Biochemist: The target is a GNAT family N-acetyltransferase from Rhodanobacteraceae: MTGPADKGLEAADRAGLEAAHVRLLAEARYRASIYLPVMEPGVLDSDAALAELRRLATSGRHARIRILTHDANRAHREGHRLLALVQRLPTAVAIRVPTDETHLHYPSAFTTADDAGAYLFRPVFSRFEAEGSLDAPGQTSRLLAYFDEVWERSEAAWEIRPLGI

The starting nanobody is: QVQLQESGGGSVQPGGSLTLSCAASGYIFSTGPTGWFRQAPGKENEGVAAIDNVLGITTYADSVKGRFTISRDNAKDTVYLRMNSLKPEDTAIYYCASFFINRLSYRVESYWGQGTQVTVSS

Co-folded model of the target and the binder:
């Protein structure tokens, strides 16, 4: 168990990765940006992680959670729990799918909290190794710059691809 | 299609230095991480260092931290591994690999080079 001043985040297995996400999200005051190429079970899918995201999404009128994923239809068919937040809190929680081929081949995942705050970075989304910091404004800003680049070239997924079209 | 080509291997004495190069061509190099891996005789392939080609974030195995430096030259689509203070236990075939998402399966796949030998002995 780490104290309040410990700024580092790291993970090497599934349980550790989810714990690192919960710790990161607990610090978020108004914004979270989640880049998750495949929304697989056991990642941002726990009661604790969803509770922090729900707290954030309902914390004020300016709260924003943005999610990028490469295959939202698969996430929907497989029932990833983040999608419930998108459906229930659509003014605060948005999900998009990149349309640019270069972005769609990108294999890393990451989550940032607030604009110049904290991050958790996974070099390969299918592995559980991660590193980050609760106080790294420079790196968080670089991740957000990339997130924003992809976001601007992405389309809303949930409302565009209903079952049966 | 992606092609990776390693170069720069050779023999050195303990304490010596070598720089390996991994030249990449193809779409995938510009979008995902590139890593160096090594396999010593009778051992499993192990990760040595990696660099994210979009964000520039680097990672290192504990056994090489402070001795090895990974870097990239975006203009040449080349990733380098500068190896200082080499030890006999660094003797291995060194491979570079680049990672990407297969668009049909949504699984992470990789391309590997042929490998370059590094030998550290007195």
């Amino acid at each position: 168990m780490t104290g309040p001043a410990d700024k580092g985040l790291e993970a090497a297995d599934r349980a550790g990765l989810e714990a690192a996400h919960v710790r990161l999200l607990a610090e978020a005051r108004y914004r979270a940006s989640i880049y998750l190429p495949v929304m697989e079970p056991g990642v941002l899918d726990s009661d604790a992680a969803l509770a922090e995201l729900r707290r954030l999404a309902t914390s004020g009128r300016h709260a924003r959670i943005r999610i990028l994923t490469h295959d939202a239809n698969r996430a929907h068919r497989e029932g990833h729990r983040l999608l419930a937040l998108v459906q229930r809190l659509p003014t605060a929680v948005a999900i998009r799918v990149p349309t640019d081929e270069t972005h769609l081949h990108y294999p890393s995942a990451f989550t940032t909290a607030d604009d110049a705050g904290a991050y958790l970075f996974r070099p390969v989304f299918s592995r559980f190794e991660a590193e980050g910091s609760l106080d790294a404004p420079g790196q968080t800003s670089r991740l957000l710059a990339y997130f924003d680049e992809v976001w601007e070239r992405s389309e809303a997924a949930w409302e565009i691809r209903p079952l049966g079209i | 299609q992606v092609q990776l080509q390693e170069s720069g291997g050779g023999s050195v004495q303990p304490g010596g230095s070598l720089t390996l190069s991994c030249a990449a061509s193809g779409y995938i190099f510009s979008t995902g991480p590139t890593g160096w891996f090594r396999q010593a005789p009778g051992k499993e392939n192990e990760g040595v260092a990696a660099i994210d080609n979009v964000l520039g974030i680097t990672t290192y195995a504990d056994s090489v931290k402070g001795r090895f430096t990974i870097s990239r030259d975006n203009a040449k689509d080349t990733v380098y591994l500068r190896m200082n203070s080499l030890k006999p236990e660094d003797t291995a075939i060194y491979y570079c690999a680049s990672f990407f998402i297969n668009r049909l399966s949504y699984r992470v796949e990789s391309y590997w080079g042929q490998g370059t030998q590094v030998t550290v002995s007195s």

Structural biologist: All structures here are computer models, and the binding effects are predicted from them, not measured.

Biochemist: Numbering sequentially along each chain, what comes of the nanobody substitutions G to S at position 32, D to Y at 52 and V to I at 54?

Structural biologist: The predicted effect is strongly negative. Originally, D52 in CDR2 hydrogen-bonds to target Y106, which V54 also touches. The variant cannot be placed reliably, so its contacts are unknown. The start remains our reference.

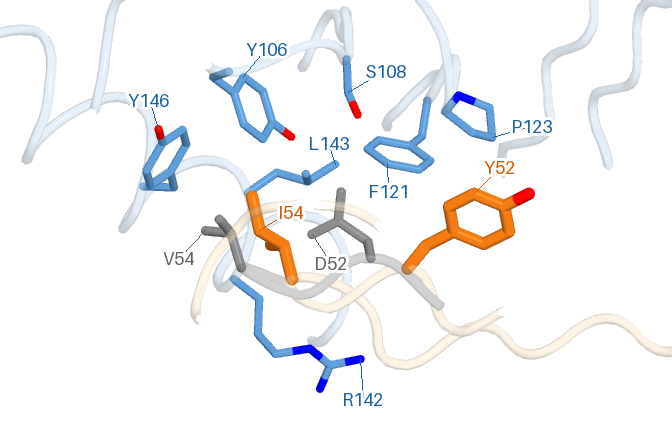
D to Y at 52 and V to I at 54 near target Y106 and Y146, with old side chains gray, new ones orange and target residues blue. Throughout, dashed lines are the polar contacts of just the one model drawn; the text counts only contacts that most of the models share.

Biochemist: And L to I at position 55?

Structural biologist: That is predicted to improve binding and becomes the reference. This CDR2 residue keeps target L143 and Y146 while trading F121 for R142. Branching nearer the backbone may fit that helix better.

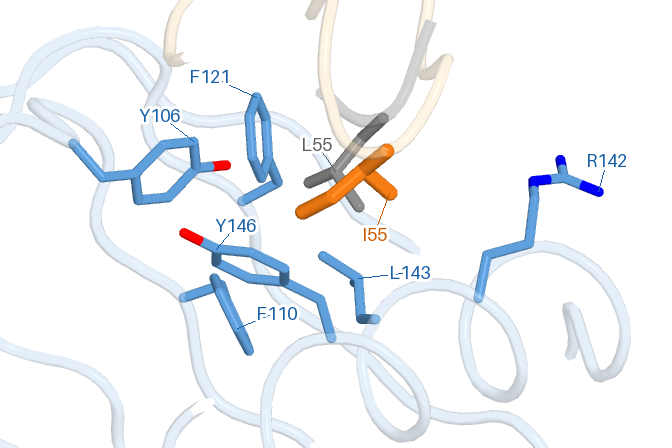
L to I at 55 beside target F121, R142, L143 and Y146.

Biochemist: D to F at position 52, I to M at 57 and R to G at 103?

Structural biologist: They are predicted to impair binding severely, leaving no dependable pose. Phenylalanine cannot make D52's hydrogen bond, nor glycine the salt bridge from R103 in CDR3 to target E101. Either loss could matter.

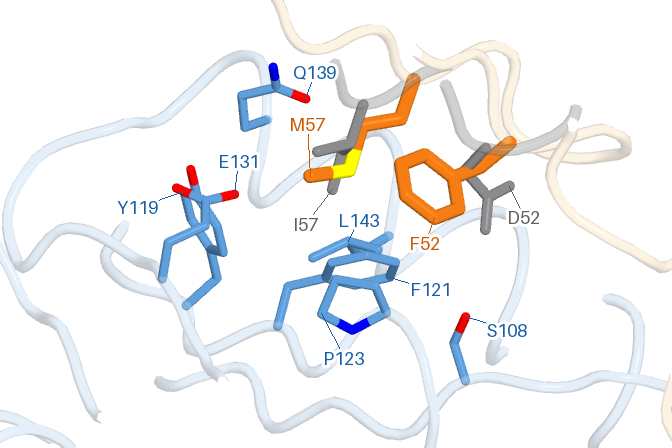
I to M at 57 and D to F at 52 near target F121 and Q139.

Biochemist: T to S at position 31, F to Q at 99 and I to T at 101?

Structural biologist: The predicted effect is negative. In CDR3, T101 keeps the backbone bonds to target H105 and adds a hydrogen bond, but loses isoleucine's packing against target residues including P37, P107 and F125. Nonpolar bulk may matter there.

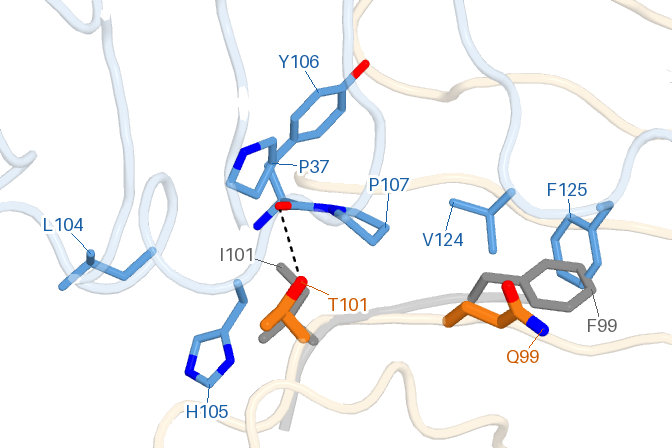
I to T at 101 and F to Q at 99 near target H105, V124 and F125.

Biochemist: V to A at position 54, F to M at 100 and I to Y at 101?

Structural biologist: Together their predicted effect is positive, and all three enter the reference. Y101 keeps a backbone bond to target H105 and reaches V38 and H70, plausibly through its longer side chain. M100 rests against target H105, while A54 still meets target Y146. Their individual shares are unresolved.

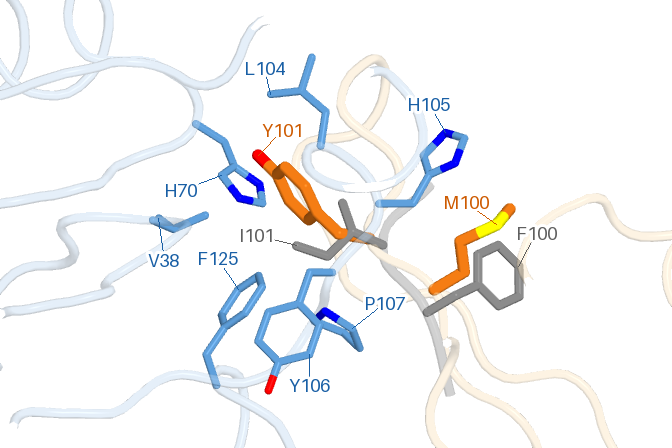
I to Y at 101 and F to M at 100 near target V38, H70 and H105.

Biochemist: What about D to F at position 52, A to F at 54 and V to I at 108?

Structural biologist: This design is predicted to impair binding greatly and has no trustworthy placement. Two new rings might crowd target Y106, F121 and Y146, where the reference puts small side chains.

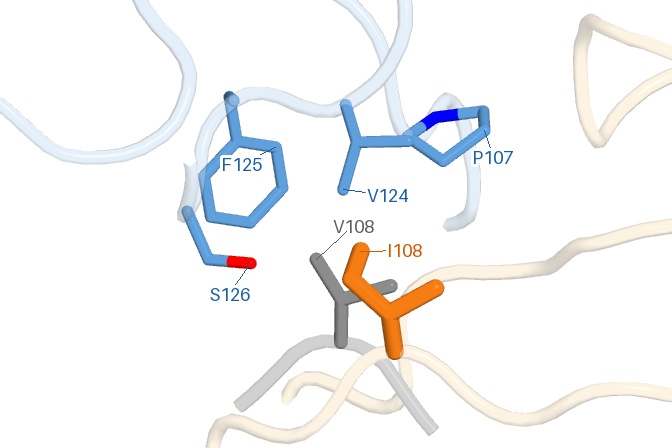
V to I at 108 beside target P107, V124 and F125.

Biochemist: D to L at position 52, Y to F at 101 and Y to E at 106?

Structural biologist: A large negative effect is predicted, and the new contacts are uncertain. Leucine approximates aspartate's size but cannot hydrogen-bond to target Y106. The nanobody's own Y106 also loses the ring that meets target R74.

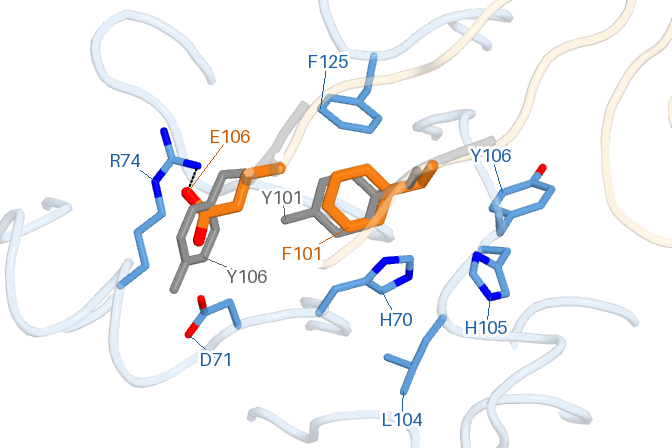
Y to F at 101 and Y to E at 106 near target H70, R74 and H105.

Biochemist: P to G at position 33, D to Y at 52 and T to Q at 59?

Structural biologist: The prediction is strongly negative, with no reliable complex. In the reference, P33 in CDR1 leans on target P107 and T59 only grazes the target. Replacing the hydrogen-bonded D52 seems the likeliest cause.

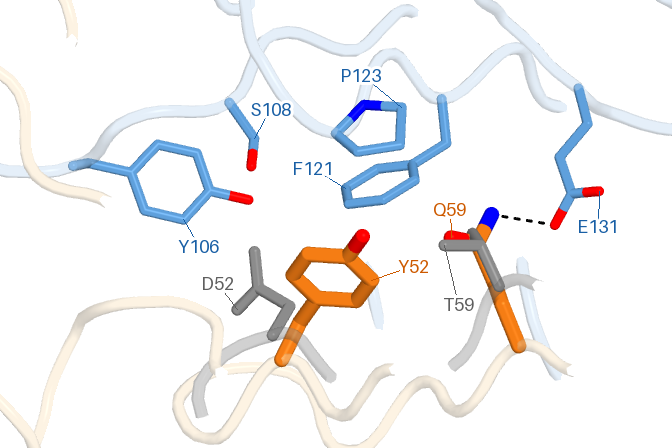
D to Y at 52 and T to Q at 59 near target Y106, F121 and E131.

Biochemist: P to L at position 33, D to W at 52 and M to W at 100?

Structural biologist: These are predicted to impair binding heavily. All three enlarge interface residues, which respectively touch target P107, Y106 and H105. Crowding is plausible, though no dependable pose confirms it.

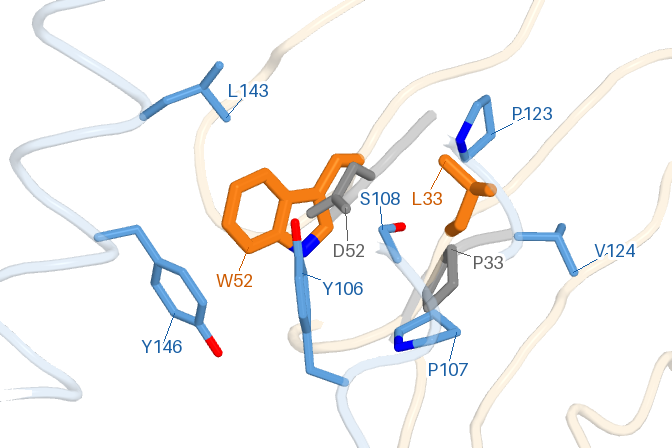
D to W at 52 and P to L at 33 near target Y106 and P107.

Biochemist: How about I to P at position 55, R to K at 103 and V to T at 108?

Structural biologist: The predicted effect is sharply negative. P55 loses target L143 and Y146, K103 lacks the salt bridge to target E101 despite its charge, and T108 loses target P107 and F125. Keeping D52 is apparently not enough.

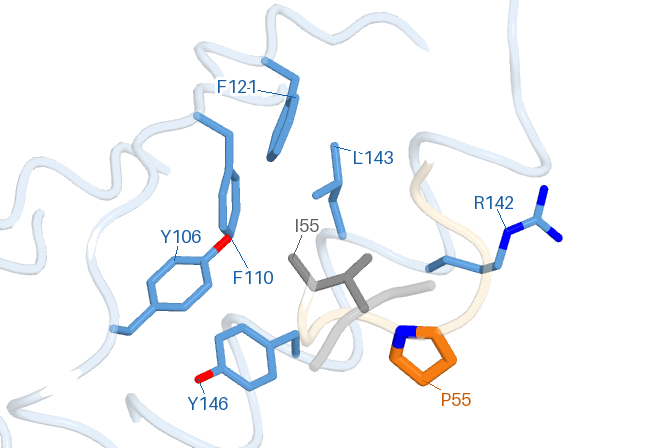
I to P at 55 beside target R142, L143 and Y146.

Biochemist: D to L at position 52, Y to V at 101 and Y to L at 106?

Structural biologist: Binding is predicted to be badly impaired. The design gives up D52's carboxylate and the rings meeting target H70 and R74, and its own placement is unresolved.

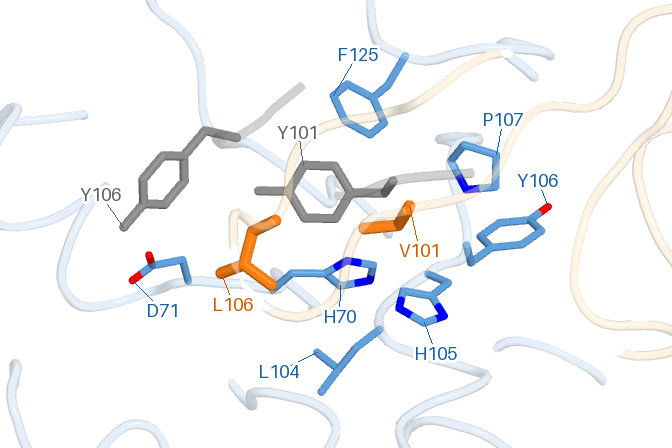
Y to V at 101 and Y to L at 106, overlaid on the reference pose near target H70 and H105.

Biochemist: D to G at position 52, R to W at 103 and Y to F at 106?

Structural biologist: Their predicted effect is strongly negative, without a credible pose. Glycine cannot crowd anything, which suggests position 52 needs aspartate's interactions, although losing the bridge to target E101 could also be responsible.

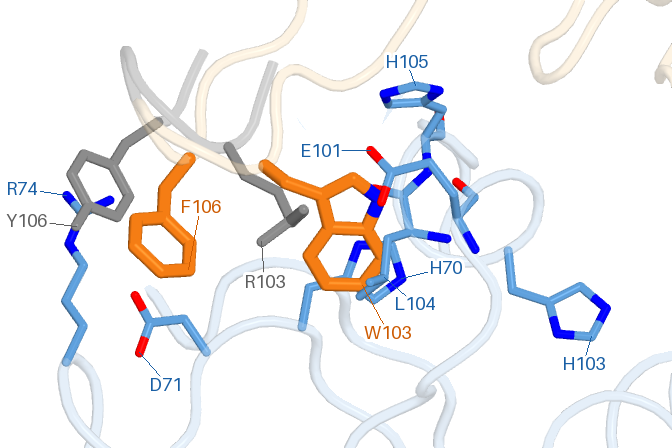
R to W at 103 and Y to F at 106, overlaid on the reference pose near target R74 and E101.

Biochemist: D to G at position 52, I to F at 55 and Y to W at 106?

Structural biologist: That is predicted to impair binding severely, and the new contacts cannot be trusted. F55 might fit poorly against target L143 and Y146. Every design replacing D52 has lacked a reliable pose, though none changes it alone.

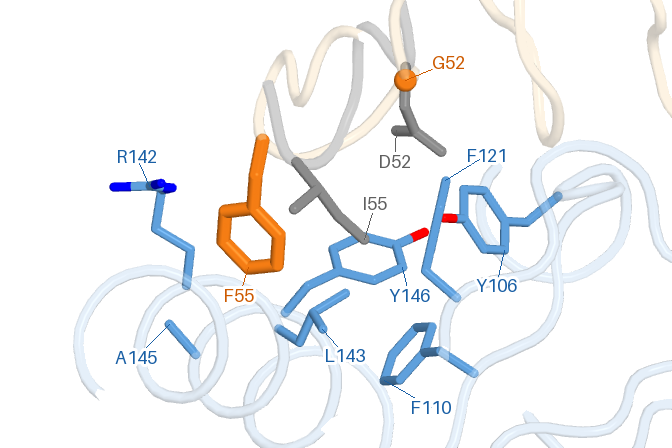
I to F at 55 and D to G at 52, overlaid on the reference pose near target Y106, F121 and Y146.

Biochemist: G to S at position 32, P to A at 33 and Y to G at 106?

Structural biologist: The combination is predicted to improve binding and becomes the reference. G106 hydrogen-bonds to target R74 through its backbone, replacing tyrosine's packing. S32 and A33 only brush target P107, but nearby I28 gains contact with target T102, and T31 a hydrogen bond to that residue's backbone. CDR1 may settle better, offsetting some lost CDR3 contacts.

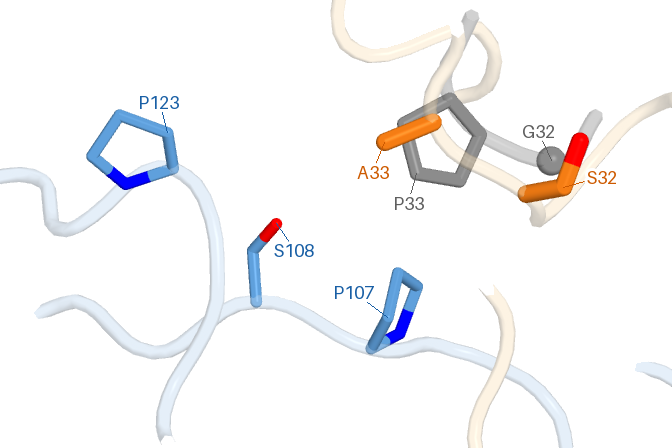
P to A at 33 and G to S at 32 near target P107 and S108.

Biochemist: T to V at position 31?

Structural biologist: The predicted effect is roughly neutral, so T31 stays. The similarly shaped valine still touches target T102 without the hydrogen bond, suggesting that bond adds little.

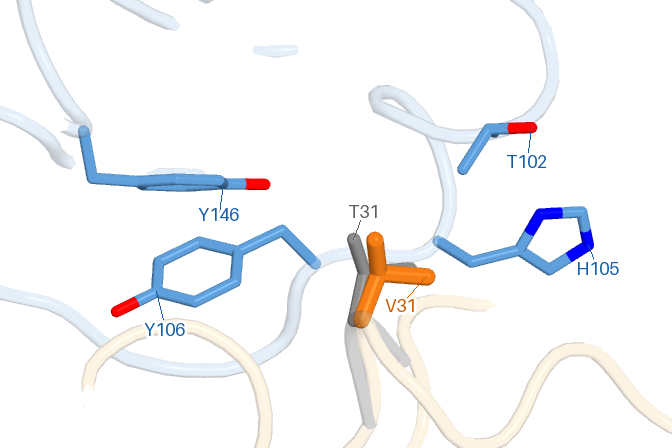
T to V at 31 beside target T102 and H105.

Biochemist: S to G at position 32?

Structural biologist: This reversal has a negative predicted effect. Both residues merely skim target P107, so the contacts don't explain it. Glycine may loosen the loop.

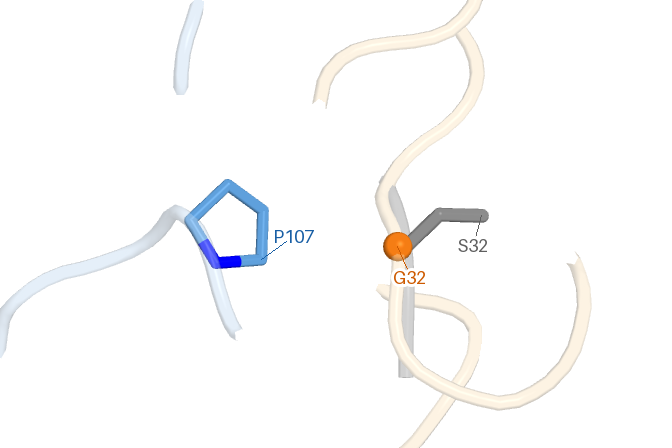
S to G at 32 beside target P107.

Biochemist: F to I at position 99?

Structural biologist: It is predicted to impair binding. This CDR3 residue trades target V124 for P107. Although nanobody V108 picks up the V124 contact, the aromatic ring may fill the space better.

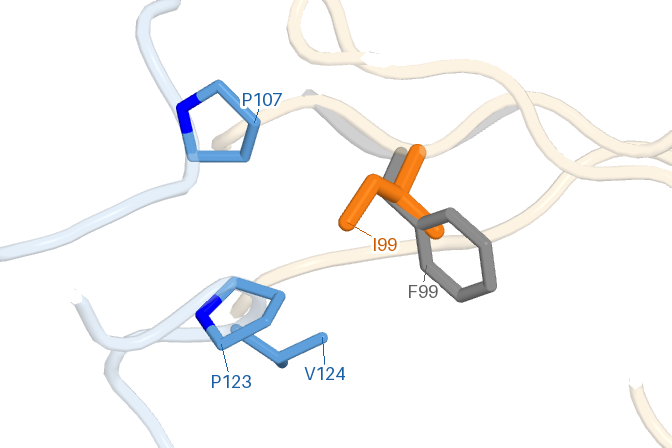
F to I at 99 near target P107 and V124.

Biochemist: Which design is best overall?

Structural biologist: The current reference, predicted to bind far better than the start. It carries S32, A33, A54, I55, M100, Y101 and G106: QVQLQESGGGSVQPGGSLTLSCAASGYIFSTSATGWFRQAPGKENEGVAAIDNAIGITTYADSVKGRFTISRDNAKDTVYLRMNSLKPEDTAIYYCASFMYNRLSGRVESYWGQGTQVTVSS

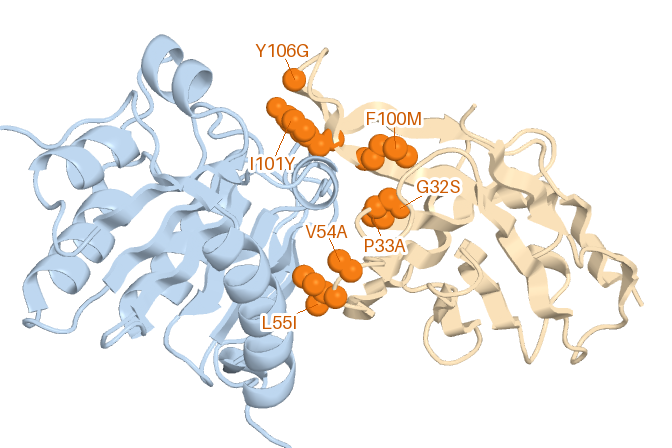
The final complex, with the target pale blue, the nanobody pale orange and side chains differing from the start as orange spheres.

Biochemist: What does this target want from a binder?

Structural biologist: In CDR2, the predictions favor aspartate at 52, bonded to target Y106, with nonpolar neighbors: a small residue at 54, isoleucine at 55 against the target helix bearing L143 and Y146, and I57 against target F121. In CDR3, they favor rings at 99 and 101, a backbone bond from 101 to target H105, and arginine at 103 paired with target E101. Serine beats glycine at 32 in a design with small residues at 33 and 106, while 31 accepts threonine or valine.

They argue against isoleucine at 99 and, on evidence from combined substitutions only, against replacing D52 or R103, proline at 55, and threonine at 101 or 108.